Side chains at the interface of a BamE domain minibinder

The surface this binder covers is a patch of loops and neighboring strand on an outer membrane protein assembly factor BamE domain-containing protein from Uliginosibacterium. All structures and binding effects here are model predictions, and experiments might show otherwise.

Target: MLALRHPCGGHDEESGMKSWNWLAALLLLSACASANLEGIKPGSITLEQMRAREKPTAEWPNQDGTVTLEYADRPGTQQNVMMDFDSKGLLTDSYIVITQENLVRIRIGMTRQEVKRILGTPNKIWRNQPSVGEVWEWPLDAKNQGDPQSVILVIFHPSVDAVTRVARDNRFP

Starting binder: QNLLDNVTEDELLEYMKKVLNMSEKKAKAIIEDYKEEVGSGDSKEWKRELASSFDQEELKEFLKKYRQ

Residues numbered above 100 belong to the target, and the rest to the 68-residue helical binder. Each variant is made from, and compared with, the incumbent, the best design so far.

Binder Tyr34 hydrogen-bonds to the target's Thr164 backbone and rests against Thr164 and Arg165, while Glu58 forms a salt bridge with Arg107. Do Y34V and E58I do anything to binding?

Prediction: Yes, they weaken it greatly, leaving no reliable pose. Valine probably lacks the reach, and neither new side chain can hydrogen-bond.

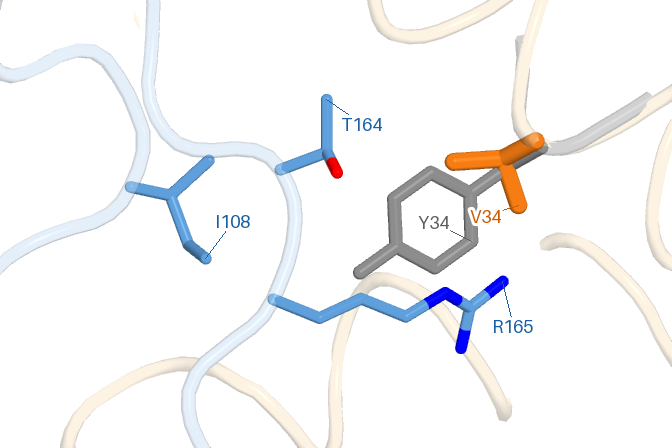
Y34V laid onto the incumbent's pose near Thr164 and Arg165, with the old side chain gray, the new orange and target residues blue. In every panel, a dashed line is a polar contact in that particular model; the discussion ignores those that don't recur across predictions.

Ile30 lies against target Ile108 and Ala162, and Ser53 against Ile108. Do I30K and S53D bring about stronger binding than the incumbent's?

Prediction: No, binding weakens sharply and placement becomes uncertain. Charges beside nonpolar Ile108 are probably costly to shield from water.

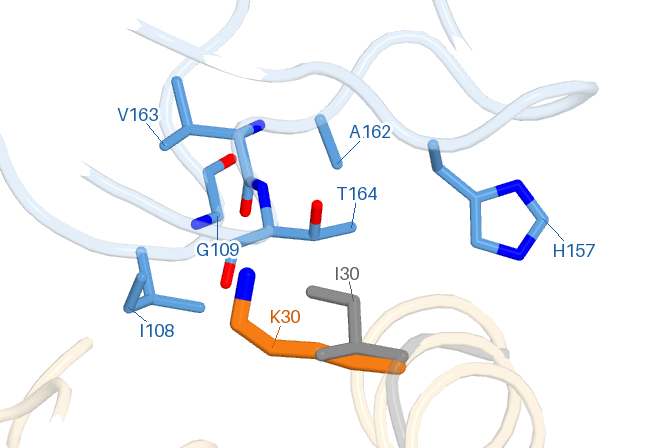
I30K laid onto the incumbent's pose near Ile108 and Ala162.

Met22 touches target Ile108 and Gly109, and Tyr34 bonds to Thr164. Suppose M22T and Y34L were introduced. What would happen to binding?

Prediction: It would probably weaken greatly, with no dependable pose. Both Tyr34 replacements remove its ring and hydroxyl, suggesting these matter, though neither is tested alone.

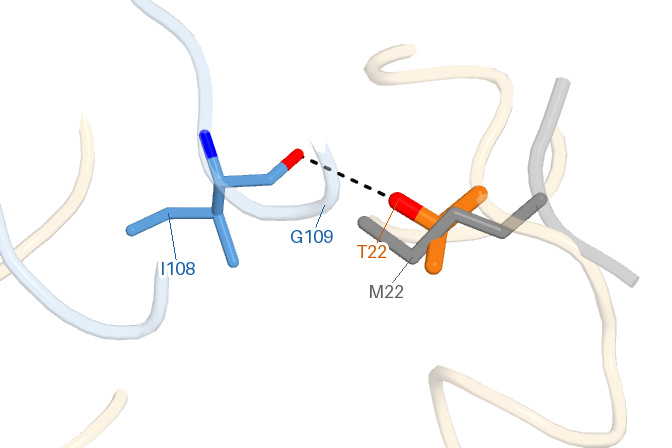
M22T beside Ile108 and Gly109.

Glu37 pairs with target Arg165, and Phe54 leans on Ile108. Do E37A and F54Y affect binding at all?

Prediction: Yes, they weaken it greatly. Ala37 only grazes Arg165, which pairs with Asp33 instead. Tyr54 still meets Ile108, but its hydroxyl may suit that nonpolar spot poorly.

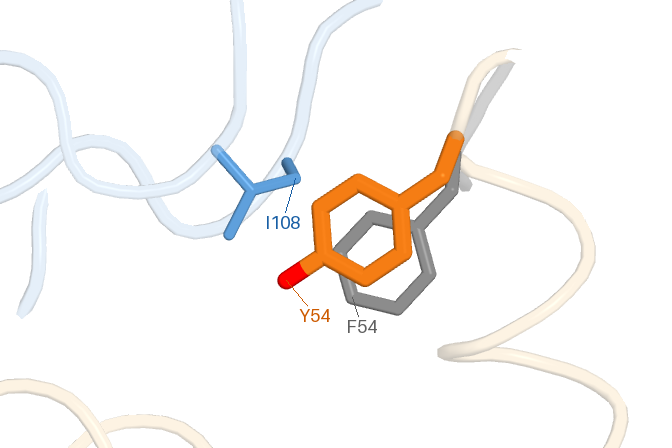
F54Y beside Ile108.

Lys26 bonds to the target's Gly109 backbone and touches Ala162, while Ala29 sits against His157, bonding through its own backbone. Do K26N and A29Y strengthen binding?

Prediction: No, binding weakens drastically and the pose is unresolved. Asparagine may be too short, or tyrosine too bulky.

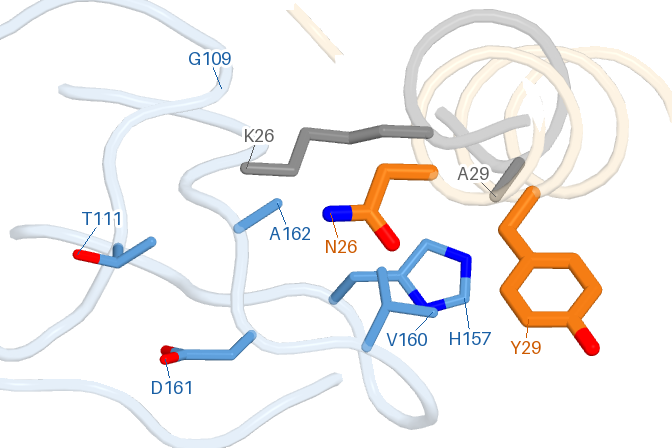
K26N and A29Y among Gly109, His157 and Ala162.

Glu49 and Glu58 form salt bridges with target Arg165 and Arg107, respectively. With E49D and E58Q, what would happen to binding?

Prediction: Probably little change. Neither new residue holds a lasting contact, and Asp33 picks up Arg165. Both original bridges appear dispensable.

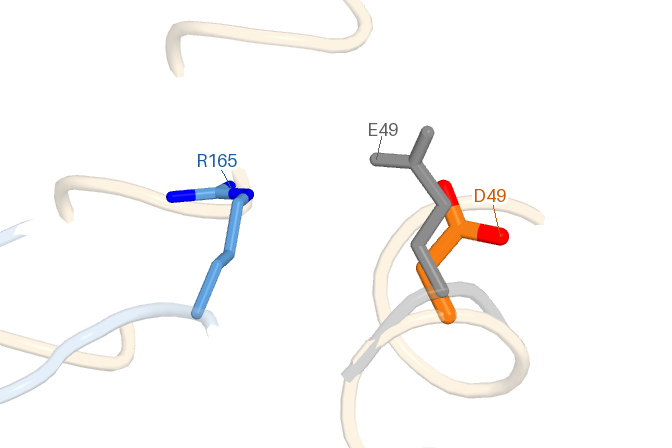
E49D near Arg165.

Leu20 brushes target Arg107 and Ile108, and Asp33 touches His157. Do L20V and D33E do anything to binding?

Prediction: Yes, they weaken it. Val20 skims Ile108, while Glu33 adds Pro158 and takes Arg165 from Glu37. Met22 loses Gly109 and Ile30 loses Ala162, perhaps outweighing the gains.

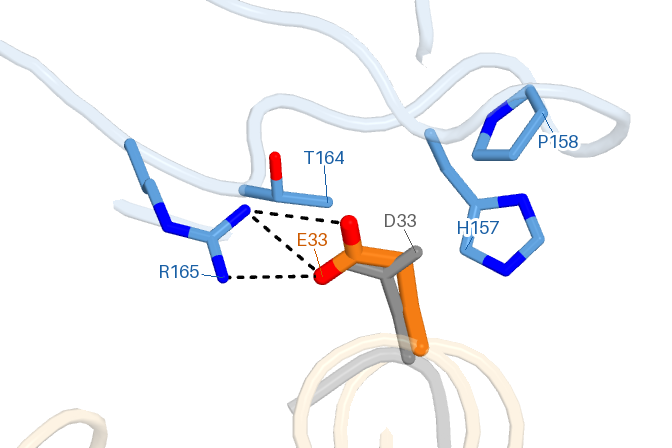
D33E among His157, Pro158 and Arg165.

Met16 has no lasting target contact, and Asp33 touches His157. Do M16Q and D33Y bring about stronger binding?

Prediction: Yes, stronger binding results, and this variant becomes the incumbent. Gln16 only grazes Ile108. Tyr33 bonds to the Val132 backbone and nestles among Val132, His157, Pro158 and Thr164, so its broad ring is the likelier contributor. Glu37 trades Arg165 for Ser131, while Ile30 loses Ala162 and Tyr34 loses Arg165.

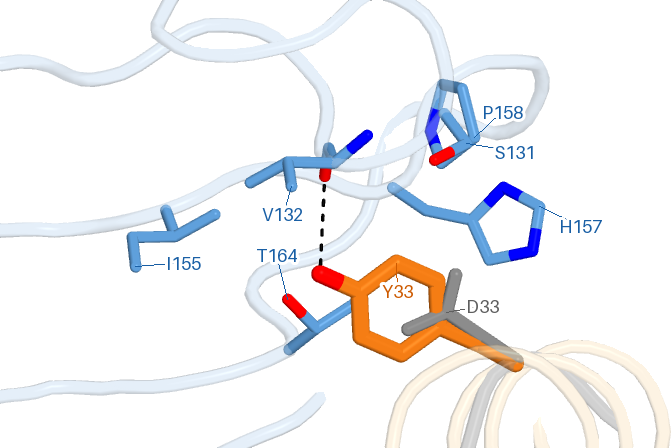
D33Y among Val132, His157, Pro158 and Thr164.

Ala29 adjoins target His157, and Glu58 pairs with Arg107. Suppose A29S and E58D were introduced. How would binding respond?

Prediction: It would probably weaken. Ser29 keeps His157, Asp58 disengages, and Tyr33 loses its Val132 bond. Since the Arg107 bridge seemed dispensable earlier, serine may be unsettling the helix.

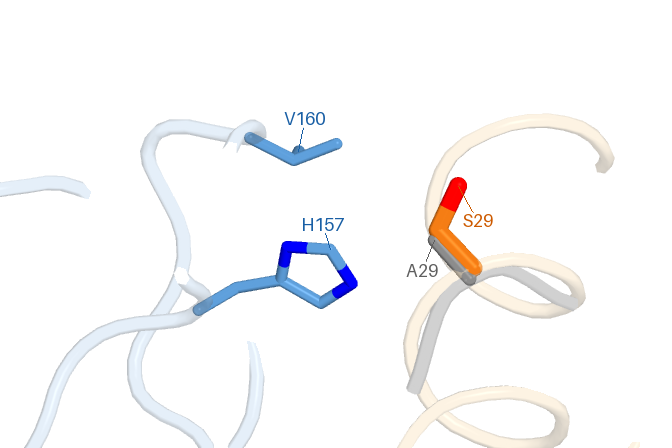
A29S beside His157 and Val160.

Ile30 and Phe54 both press on target Ile108. Do I30Y and F54Y affect binding?

Prediction: Yes, they weaken it severely, and no trustworthy pose emerges. Two larger, more polar side chains may crowd this nonpolar contact.

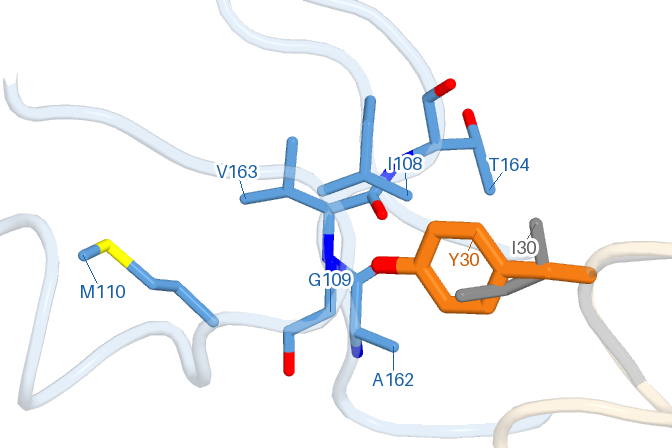
I30Y laid onto the incumbent's pose near Ile108 and Ala162.

Met22 touches target Ile108 and Gly109, and Glu37 hydrogen-bonds to Ser131. Do M22L and E37Q give stronger binding than the incumbent's?

Prediction: Yes, binding strengthens, and both substitutions carry forward. Leu22 keeps only Gly109, Gln37 bonds to the Ser131 backbone and touches Val132, and Lys26 gains a bond to the Asp161 backbone. A neutral amide, able to donate and accept hydrogen bonds, may suit position 37 now that Arg165 is no longer its partner.

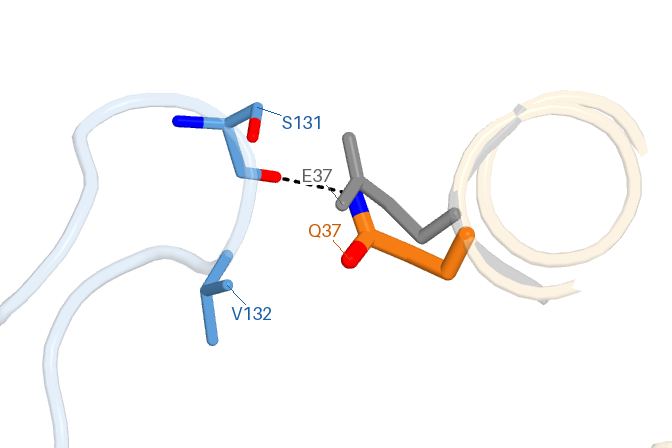
E37Q beside Ser131 and Val132.

Glu49 now only brushes target Arg165, and Phe54 rests on Ile108. What would E49D and F54L do to binding?

Prediction: Probably very little, and the incumbent stays. Leu54 keeps Ile108, suggesting that a nonpolar side chain suffices without a ring. Asp49 disengages, and contacts from Lys26, Gln37 and Ser53 lapse without evident cost.

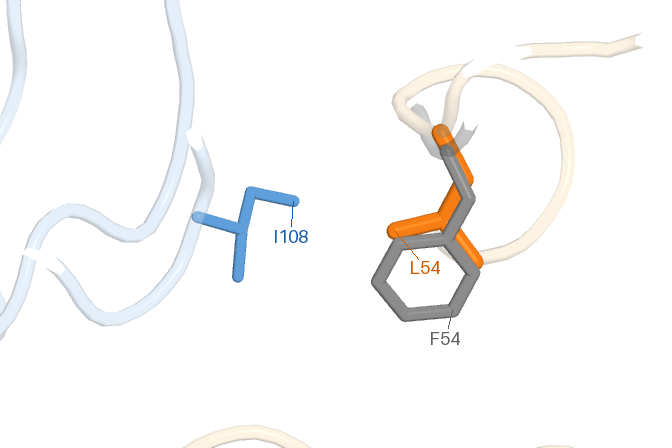
F54L beside Ile108.

Leu22 lies on target Gly109, and Ala29 on His157. Do L22K and A29L do anything to binding?

Prediction: Yes, they weaken it greatly. Lys22 adds a bond to the Gly109 backbone, but Leu29 leaves His157 for Val160. Lys26 loses Val160 and Asp161, and Gln37 loses Val132, as though leucine's bulk displaces the helix.

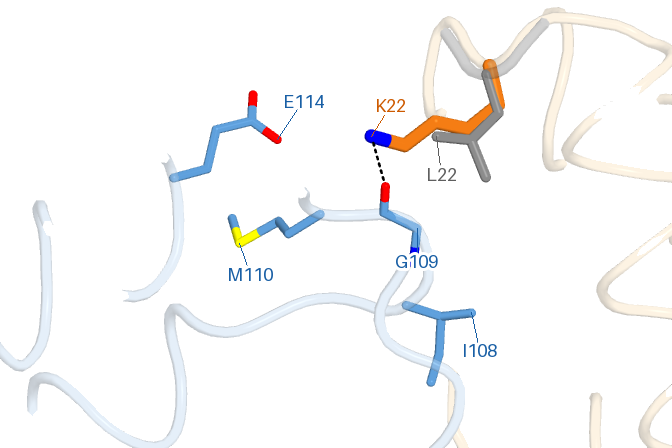
L22K near Ile108, Gly109 and Glu114.

Leu22 touches target Gly109, while Tyr33 fills its niche, bonding to Val132 and now Thr164 too. Do L22M and Y33D bring about stronger binding?

Prediction: No, binding weakens greatly. Met22 regains Ile108, but Asp33 manages only His157 and a salt bridge with Arg165, and Lys26 and Gln37 lose contacts. Charge pairing seems a poor replacement for the ring.

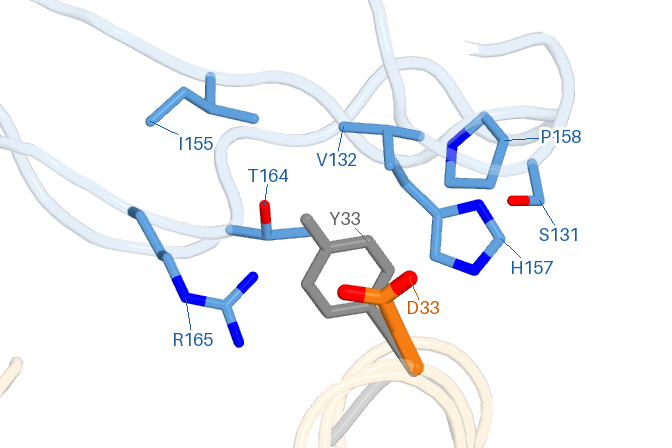
Y33D among Val132, His157, Thr164 and Arg165.

Tyr33 spans target Val132, His157, Pro158 and Thr164, and Phe54 meets Ile108. Suppose Y33T and F54Y were introduced. What would happen to binding?

Prediction: It would probably weaken greatly. Tyr54 keeps Ile108, but Thr33 offers just a hydrogen bond to His157, and Gln37 loses Ser131 and Val132. Threonine is likely too small, though F54Y also features in earlier large losses.

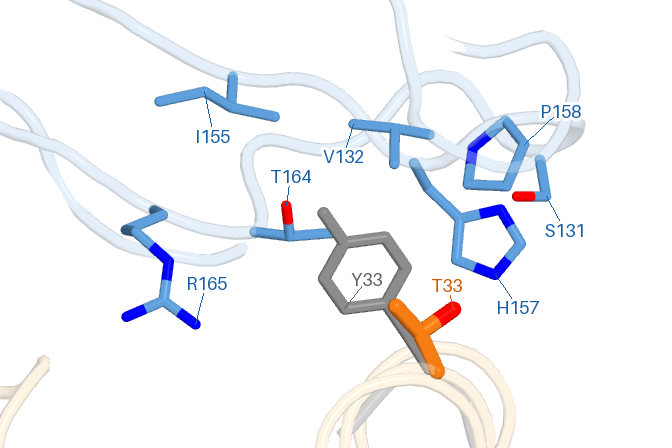
Y33T among Val132, His157, Pro158 and Thr164.

Ala29 sits against target His157, and Ser53 against Ile108. Do A29L and S53L affect binding at all?

Prediction: Yes, they weaken it. Leu53 touches Ile108 and Arg165. Leu29 keeps the backbone bond to His157 but leans on Val160, which Lys26 loses, again suggesting crowding.

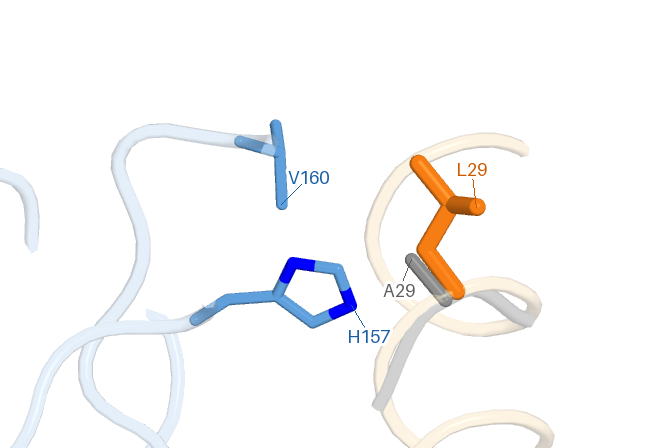
A29L beside His157 and Val160.

Leu3 and Ser43 lie in binder loops without lasting target contacts. Do L3F and S43G strengthen binding?

Prediction: No, binding about matches the incumbent's, which is retained. Neither new residue engages the target, probably explaining the tolerance.

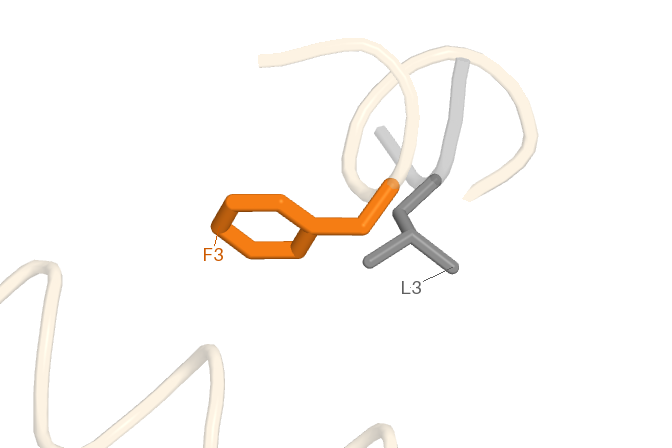
L3F, with no target residue close enough to draw.

Tyr33 bonds to target Val132 and Thr164, and Phe54 covers Ile108. With Y33K and F54D, what would happen to binding?

Prediction: It would probably weaken drastically, with no credible placement. Charges replace both rings, likely sacrificing nonpolar packing at two sites.

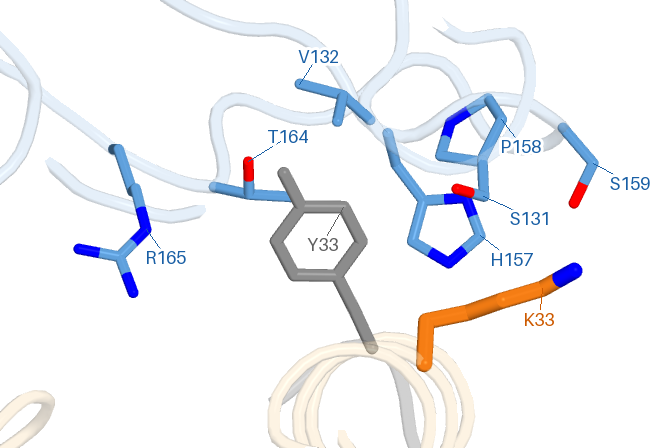
Y33K laid onto the incumbent's pose near Val132, His157 and Thr164.

The best design overall carries M16Q, M22L, D33Y and E37Q. It is predicted to bind better than the start, with a confidently modelled interface.

Final binder: QNLLDNVTEDELLEYQKKVLNLSEKKAKAIIEYYKEQVGSGDSKEWKRELASSFDQEELKEFLKKYRQ

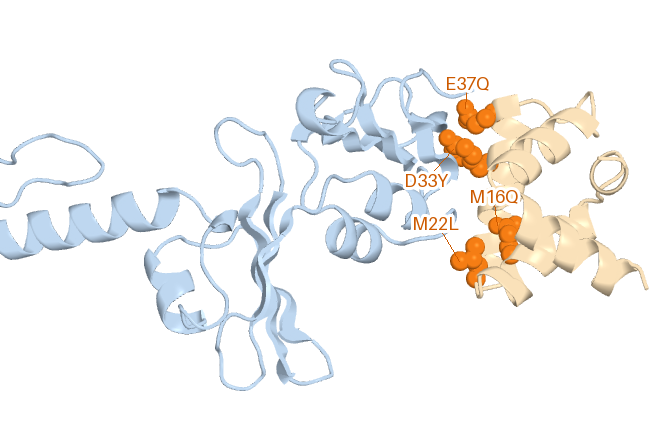
The final complex, with the target pale blue, the binder pale orange and changed side chains as orange spheres.

Because substitutions come in pairs, individual preferences remain inferences. The predictions favor an interface carried by the binder's second helix: long Lys26 reaching the target's Gly109 and Asp161 backbones, small Ala29 against His157, Tyr33 among Val132, His157, Pro158 and Thr164, Tyr34 bonding to the Thr164 backbone, and neutral Gln37 at Ser131. Around target Ile108 they favor nonpolar Ile30 and phenylalanine or leucine at 54, with Ser53 alongside and Leu22 on nearby Gly109.

They disfavor enlarging Ala29, replacing either interface tyrosine, and putting charge or tyrosine at 30 or 54. Salt bridges to Arg107 and Arg165 appear less valuable than close packing and hydrogen bonds to the target's backbone.